Q: What are the two sequences?

A: The target, an RNA 2'-phosphotransferase from Paenibacillus: MDKKTELSLSKFISKVLRHEAKRFGLDQDEDNFVNLTQFIQVIRQEFTGSASIVDIQYLLTSSEKQGIKRFQIEGDKVRATYKHTWKKGKQLNDNFTNDEL

The starting nanobody: QVQLVESGGGLVQAGGSLRLSCAASGSISSADYVGWYRQAPGKQRELVATIFGIGFETYADSVKGRFTISRDNAKNTVYLQMNSLKPEDTAVYYCRHTSFSGLPAEDYWGQGTQVTVSS

Folding the sequences together gives this model.
Amino acid sequence: MDKKTELSLSKFISKVLRHEAKRFGLDQDEDNFVNLTQFIQVIRQEFTGSASIVDIQYLLTSSEKQGIKRFQIEGDKVRATYKHTWKKGKQLNDNFTNDEL
Amino acid sequence: QVQLVESGGGLVQAGGSLRLSCAASGSISSADYVGWYRQAPGKQRELVATIFGIGFETYADSVKGRFTISRDNAKNTVYLQMNSLKPEDTAVYYCRHTSFSGLPAEDYWGQGTQVTVSS
């Protein structure tokens, strides 16, 4: 996967999880998690570039900003993180919208 | 006809160990997501352990440090090593296999294997 596609895919994943989950039929729970397999299906259906499952997995598990993972997988669910998500052992704080990663 | 077949369940005393196997039969795409779930009588099915893609493993808090998920891609088989078993681990254990190679995704569940842990 080239760098241009990687950036585009990373931005699309972030947009869906942070801003457009409902638009794509993904139900977020009270901690902003959506179902992992449904999410991957949405990305496979809706991303306009070529993205393998290996590429999606890599981004979901390894993508960082400022040394902080941008996404979190727990079992069969996934969410985007914010700077405070990891501090709490997970701190969640809705008034820090400018903390997007 | 794709089938997931669990095996390795049974009766064991508390503190004991079991190894569950989940073998996929038939013409099945390689799994991108595999997992073990369990359901005790009168309870909702709960996630136990998963592997997503290449070696990203997760565990329910109740089993961390005691259970280990693994896979053998050459045999198309997923394992759950269960150590230090407790009566609370008594349940029917189900394996799950998801492939995203097609649209829609291929999502398969096994029929379950009973694990009973006596005190």
């Amino acid at each position: 996967m080239d760098k241009k596609t990687e950036l585009s895919l990373s931005k699309f994943i972030s947009k869906v999880l942070r801003h457009e989950a409902k638009r794509f039929g993904l139900d977020q729970d009270e901690d902003n998690f959506v179902n992992l397999t449904q999410f991957i299906q949405v990305i496979r259906q809706e991303f306009t570039g070529s993205a393998s499952i290996v590429d999606i997995q890599y981004l979901l598990t390894s993508s960082e900003k400022q040394g902080i993972k941008r996404f979190q997988i727990e079992g069969d669910k996934v969410r985007a993180t914010y700077k405070h998500t990891w501090k709490k052992g997970k701190q969640l704080n809705d008034n820090f919208t400018n903390d997007e990663l | 006809q794709v089938q997931l077949v669990e095996s390795g369940g049974g009766l064991v005393q508390a503190g004991g160990s079991l190894r569950l196997s989940c073998a996929a039969s038939g013409s099945i795409s390689s799994a991108d997501y595999v997992g073990w779930y369990r359901q005790a009588p009168g309870k909702q099915r709960e996630l136990v352990a998963t592997i997503f893609g290449i070696g990203f493993e997760t565990y329910a808090d109740s089993v961390k440090g005691r259970f280990t998920i693994s896979r053998d891609n050459a045999k198309n088989t997923v394992y759950l090593q269960m150590n230090s078993l407790k009566p609370e681990d008594t349940a029917v254990y189900y394996c799950r296999h998801t492939s995203f190679s097609g649209l829609p995704a291929e999502d398969y569940w096994g029929q379950g294997t009973q694990v009973t842990v006596s005190s």

Q: Where does the nanobody sit?

A: Its CDR loops and some framework cover a helical surface of the target, including T37, I40, Q41, R44, I53, Q57 and T61, and reach a strand at I73 and a loop at G75 and D76. Numbering is sequential along each chain, with no antibody scheme. All structures and outcomes here are computed predictions, not measurements.

Q: The first mutant has L103P and A105S in the binder's CDR3. L103 rests on target R44, and A105's backbone hydrogen-bonds to target Q41. What happens?

A: Predicted affinity falls, so the start remains the working design. Both new residues only graze the target, and the lost contact and hydrogen bond may each contribute.

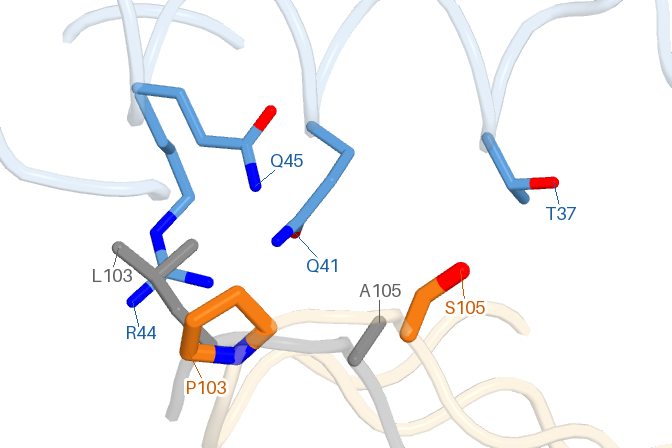
L103P and A105S near target Q41, R44 and Q45, with old side chains gray, new ones orange and target residues blue. These views use one predicted model apiece and draw its polar contacts as dashes; the text follows the consensus of the predictions, so the two can differ.

Q: What about L103P with F52L? F52, in CDR2, lies against target L36, I40, Q57, L60 and I73.

A: The prediction is about level, and the working design stays. L52 keeps only L36 and Q57, and P103 again skims the surface. The binder's Y33 gains a hydrogen bond to the target's G75 backbone, which may help compensate.

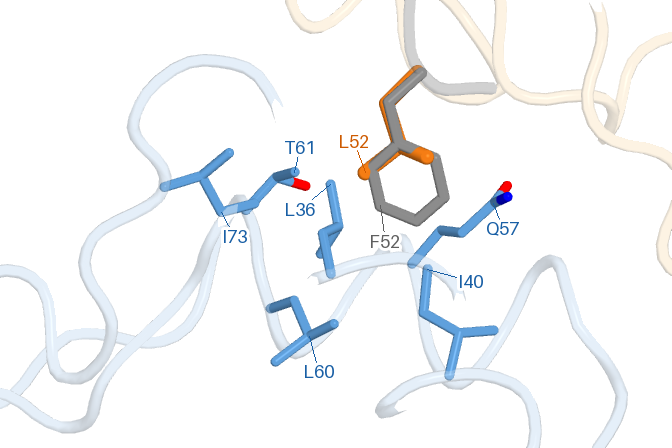
F52L among target L36, I40, Q57, L60 and I73.

Q: Next come T58S, F100M and S101T. In CDR2, T58 touches target G75. In CDR3, F100 covers target T37, I40 and I53 and bonds to R44 through its backbone, while S101 brushes R44.

A: This mutant comes out behind in the prediction. S58 hydrogen-bonds to G75's backbone, M100 trades I53 for Q41, and T101 makes no lasting contact. No single swap can be blamed.

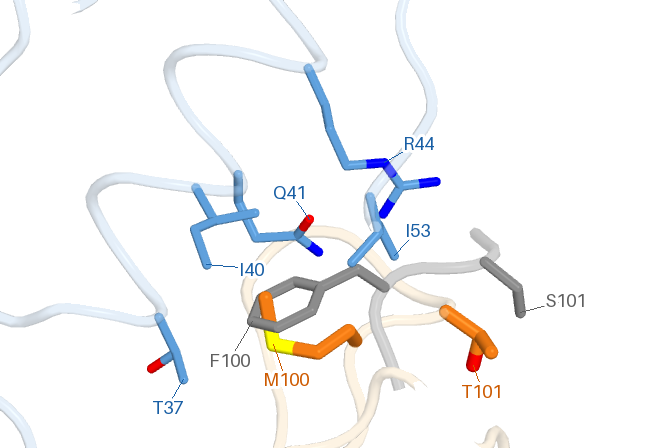
F100M and S101T near target T37, I40, Q41, R44 and I53.

Q: And T58S with A31D? A31, in CDR1, has no consistent partner.

A: Predicted affinity hardly moves, so neither is kept. S58 again bonds to the target's G75 backbone. D31 meets target I53 as the binder's D32 leaves it, apparently an even exchange.

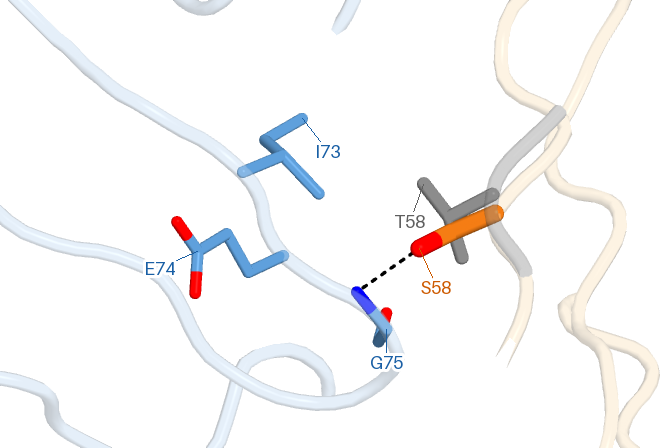
T58S beside target I73, E74 and G75.

Q: How do T50H and I54T fare in CDR2? T50 sits against target G75, and I54 grazes target Q57.

A: They bring a predicted loss. H50 lies against D76 instead, and T54's backbone bonds to Q57. The binder's Y33 and F52 both lose target L36, so the bulkier histidine may be displacing its neighbours.

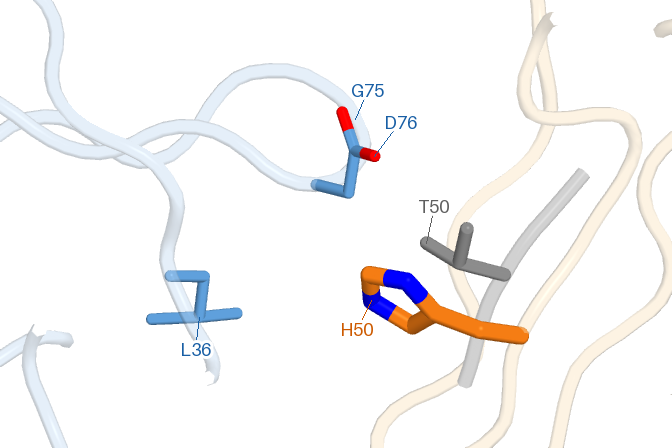
T50H near target L36, G75 and D76.

Q: What of R96Q with F100E, both in CDR3? R96 hydrogen-bonds to target T37, and F100 covers the patch around target I40.

A: Predicted affinity falls sharply, and the complex has no reliable placement from which to read contacts. Putting a charge against nonpolar side chains is plausibly costly, though losing the arginine could matter too.

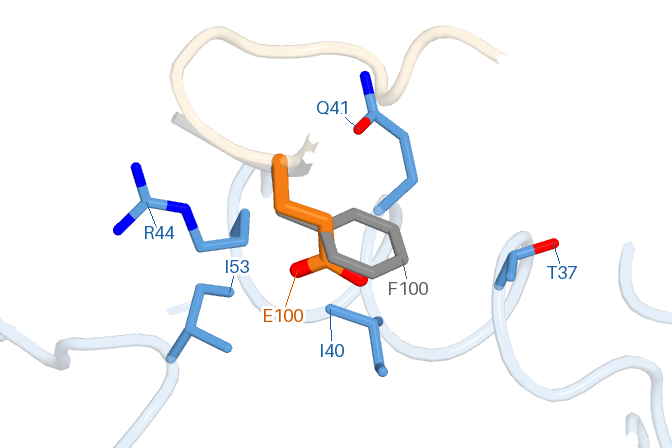
F100E laid onto the earlier design's pose, near target T37, I40 and I53.

Q: Then D32V and T50W? D32, in CDR1, touches target I53, and T50 touches target G75.

A: The mutant is predicted to bind more weakly. V32 only brushes Q57. W50 contacts G75 and D76 and bonds to G75's backbone, but the binder's L47, T58 and R96 each lose a contact. As with histidine, crowding seems possible.

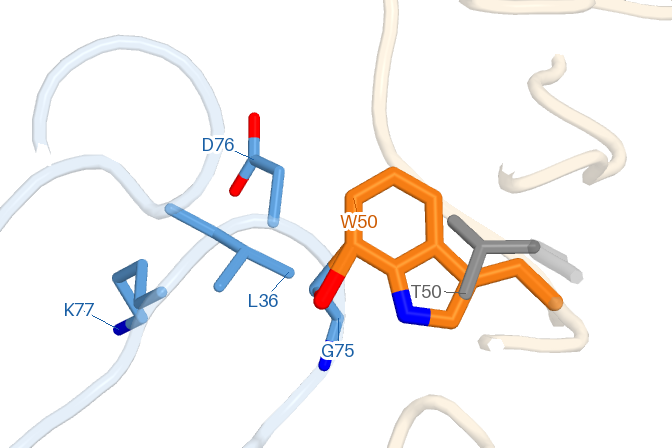
T50W near target L36, G75, D76 and K77.

Q: Suppose F100L joins A105T, at the residues facing the target's I40 patch and Q41?

A: The prediction shows no real change, and the start is still the working design. L100 keeps phenylalanine's contacts, while T105 touches and hydrogen-bonds to Q41. The patch appears not to need an aromatic ring.

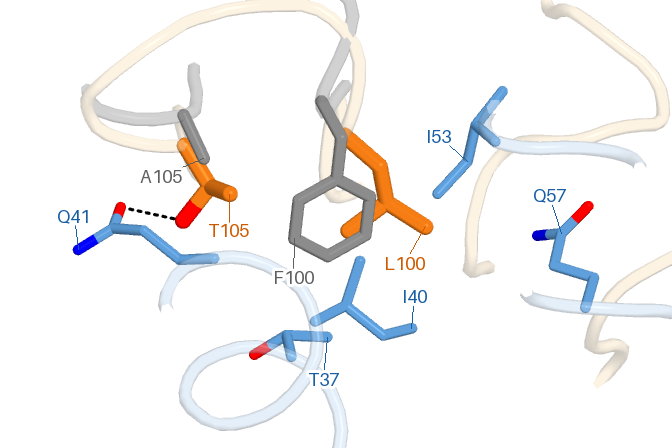
F100L and A105T near target T37, I40, Q41 and I53.

Q: Now F52L with S101T. F52 reaches from target L36 to I73, and S101 grazes target R44.

A: This one comes out ahead in the prediction and becomes the working design. L52 retains just Q57, and T101 still only grazes R44. Elsewhere, the binder's A31 takes over target I53 from D32 and bonds to Q57, while F100 settles against R44. The loops may fit better, but neither swap brought a gain with its earlier partners, so credit stays with the pair.

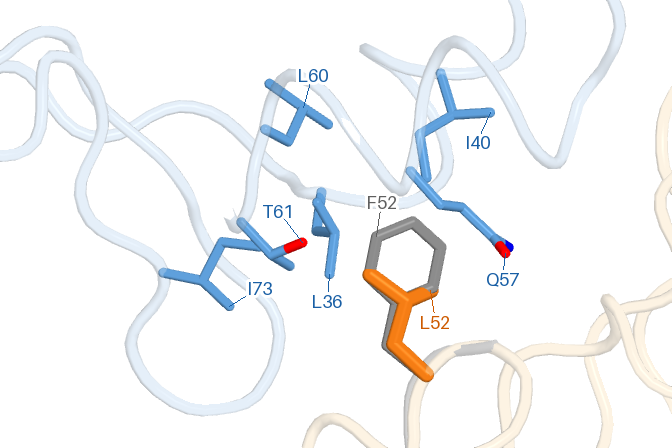
F52L among target L36, I40, Q57, L60 and I73.

Q: On that background, what do Y33L and T58S do? Y33, in CDR1, touches target L36, T37 and D76 and bonds to G75's backbone. T58 now only skims target I73 and G75.

A: Predicted affinity rises, and both enter the working design. L33 keeps only D76, while S58 bonds to G75's backbone. The binder's framework Y37 gains a bond to D76, and its I54 meets target Q57 and T61. Smaller side chains may let CDR2 sit closer, although S58's bond has appeared before without a gain.

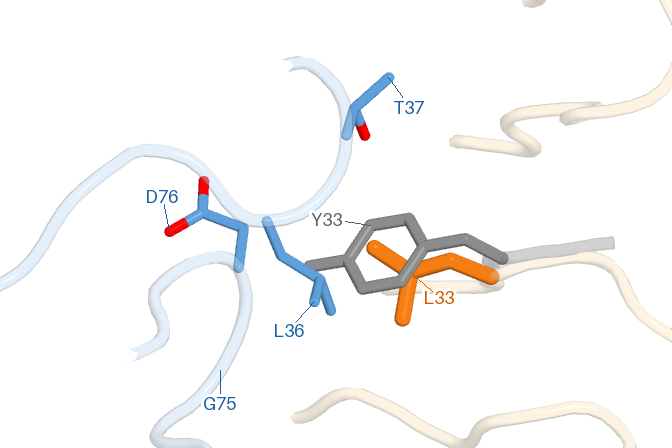
Y33L near target L36, T37, G75 and D76.

Q: What about F56L and L103I? F56, in CDR2, lies on target T61 and I73, and L103 now rests on target Q45.

A: The predicted loss is large. Both replacements keep the same partners, and the binder's L33 loses target D76. The contacts do little to explain so steep a drop.

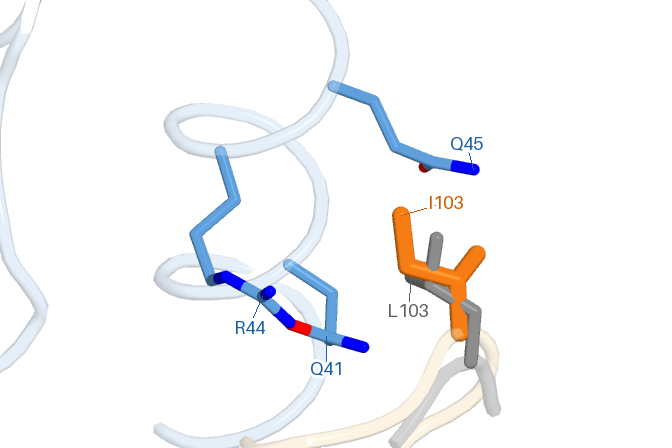
L103I beside target Q41, R44 and Q45.

Q: And A31E, L33I and R96F? A31 touches target I53, L33 touches target D76, and R96 just brushes D76.

A: That mutant falls far behind in the prediction. E31 contacts I53 and V54 and bonds to Q57 through its backbone, I33 shifts to L36, and F96 finds no stable partner. Removing a positive charge near acidic D76 is one possible cause.

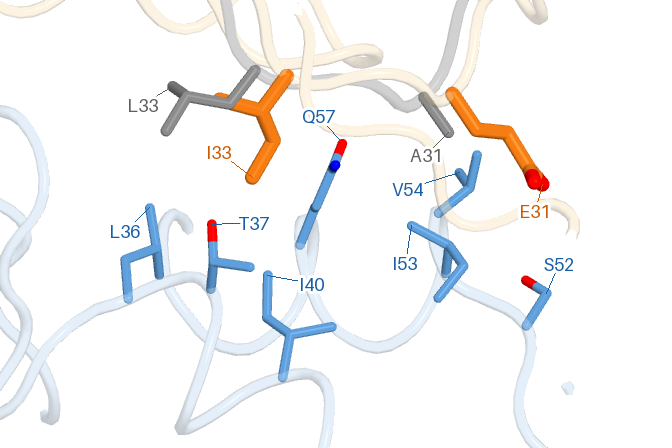
L33I and A31E near target L36, I53, V54 and Q57.

Q: How about I54H with F56Q? I54 now lies along target V54, Q57 and T61, with F56 on T61 and I73.

A: Binding is predicted to weaken. H54 touches Q57, Y58 and T61 and hydrogen-bonds to T61, but leaves V54, while Q56 loses I73. The polar pair probably covers this partly nonpolar surface less well.

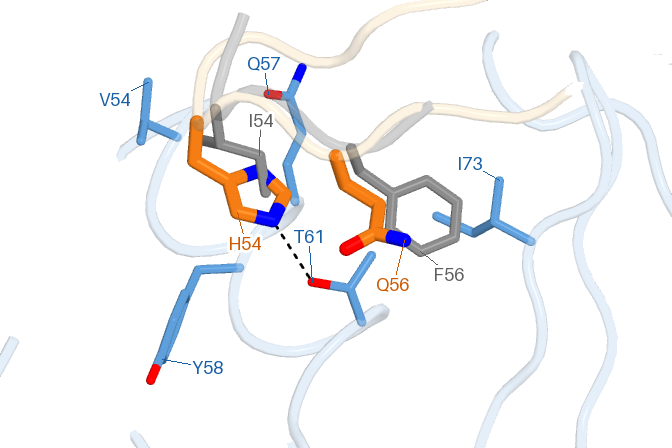
I54H and F56Q near target V54, Q57, Y58, T61 and I73.

Q: Next are F56Y, R96K and F100V. F56 covers target T61 and I73, R96 grazes D76, and F100 spans T37, I40 and I53.

A: Predicted affinity drops. Y56 and K96 keep the old partners. V100 adds a backbone bond to Q41 but misses I40, so valine may be too short, though the other swaps could share the cost.

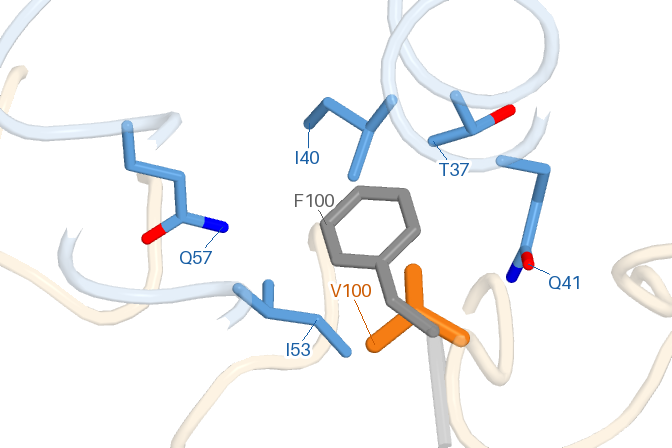
F100V near target T37, I40, Q41 and I53.

Q: What happens with F56L, S58M and L103Y? F56 rests on target T61 and I73, S58 bonds to G75's backbone, and L103 touches Q45.

A: The prediction is far weaker. L56 loses I73, and M58 touches I73 and G75 without the hydrogen bond. Y103 contacts Q41 and bonds to Q45, while the binder's L33 and L52 lose their partners. What CDR2 gives up may outweigh the tyrosine's additions.

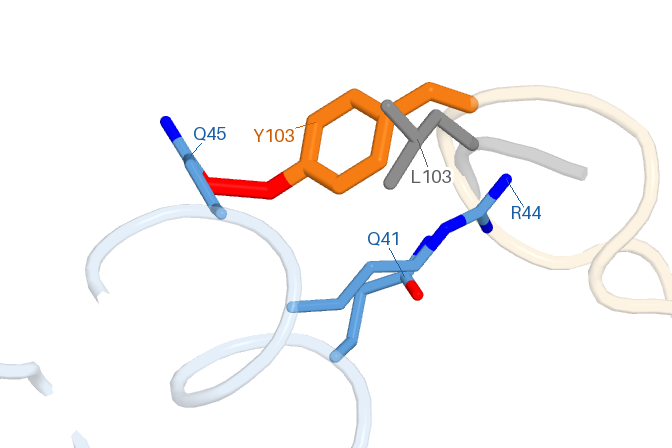
L103Y beside target Q41, R44 and Q45.

Q: And L103Y with I54L, replacing the residues on target Q45 and on V54, Q57 and T61?

A: A large predicted loss follows, leaving the working design unchanged. Y103 touches Q41 and Q45, but L54 has no dependable contact. Isoleucine's branching may suit that helix, although tyrosine, present in both these steep losses, is also suspect.

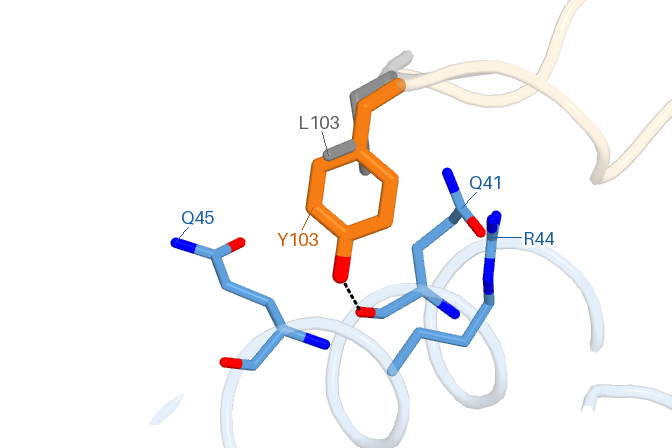
L103Y against target Q41 and Q45, near R44.

Q: What do S30H, F100M and G102D do? S30, in CDR1, has no regular partner, F100 covers target T37, I40 and I53, and G102, in CDR3, brushes target R44.

A: The mutant is predicted to bind more tightly and becomes the working design. H30 also lacks a partner. M100 keeps the whole patch, including the I53 it missed earlier, and the backbone bond to R44. Both M100 and D102 add backbone bonds to Q41, which may anchor CDR3, but no swap is isolated.

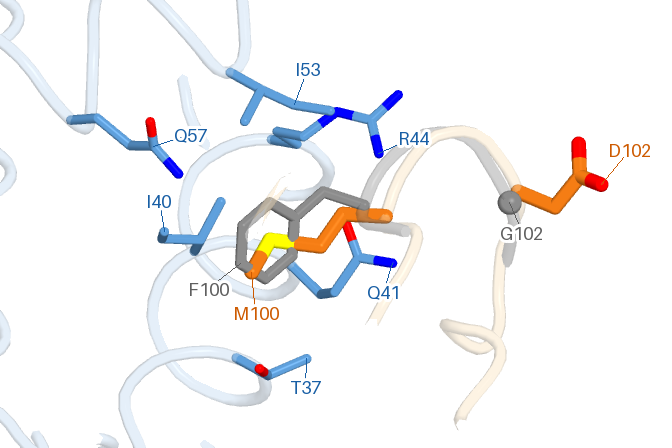
F100M and G102D near target T37, I40, Q41, R44 and I53.

Q: Which design is best overall?

A: This latest one, carrying S30H, Y33L, F52L, T58S, F100M, S101T and G102D. It comes out far ahead of the start in the prediction, with a confidently modelled interface.

Its sequence: QVQLVESGGGLVQAGGSLRLSCAASGSISHADLVGWYRQAPGKQRELVATILGIGFESYADSVKGRFTISRDNAKNTVYLQMNSLKPEDTAVYYCRHTSMTDLPAEDYWGQGTQVTVSS

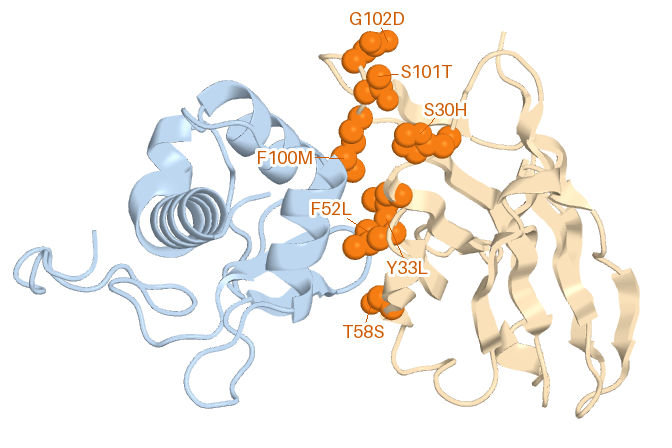
The final complex, with the target pale blue, the binder pale orange and side chains differing from the start as orange spheres.

Q: So what does this target want from a binder?

A: The predictions favor a nonpolar side chain at binder position 100 long enough to span target T37, I40 and I53, such as methionine, leucine or phenylalanine, with nearby CDR3 backbone bonding to target Q41 and R44. In CDR2 they favor I54 along the target's V54, Q57 and T61, F56 over its T61 and I73, and small hydroxyl side chains at 50 and 58 bonding to its G75 backbone. Target D76 takes a hydrogen bond from binder Y37 and, in the final model, a salt bridge from R96. Leucine serves at binder positions 33, 52 and 103.

The predictions disfavor bulk at 50, glutamate or valine at 100, tyrosine at 103, and replacing I54, F56 or R96, even conservatively. Every swap is seen only in combination, so these preferences remain inferences.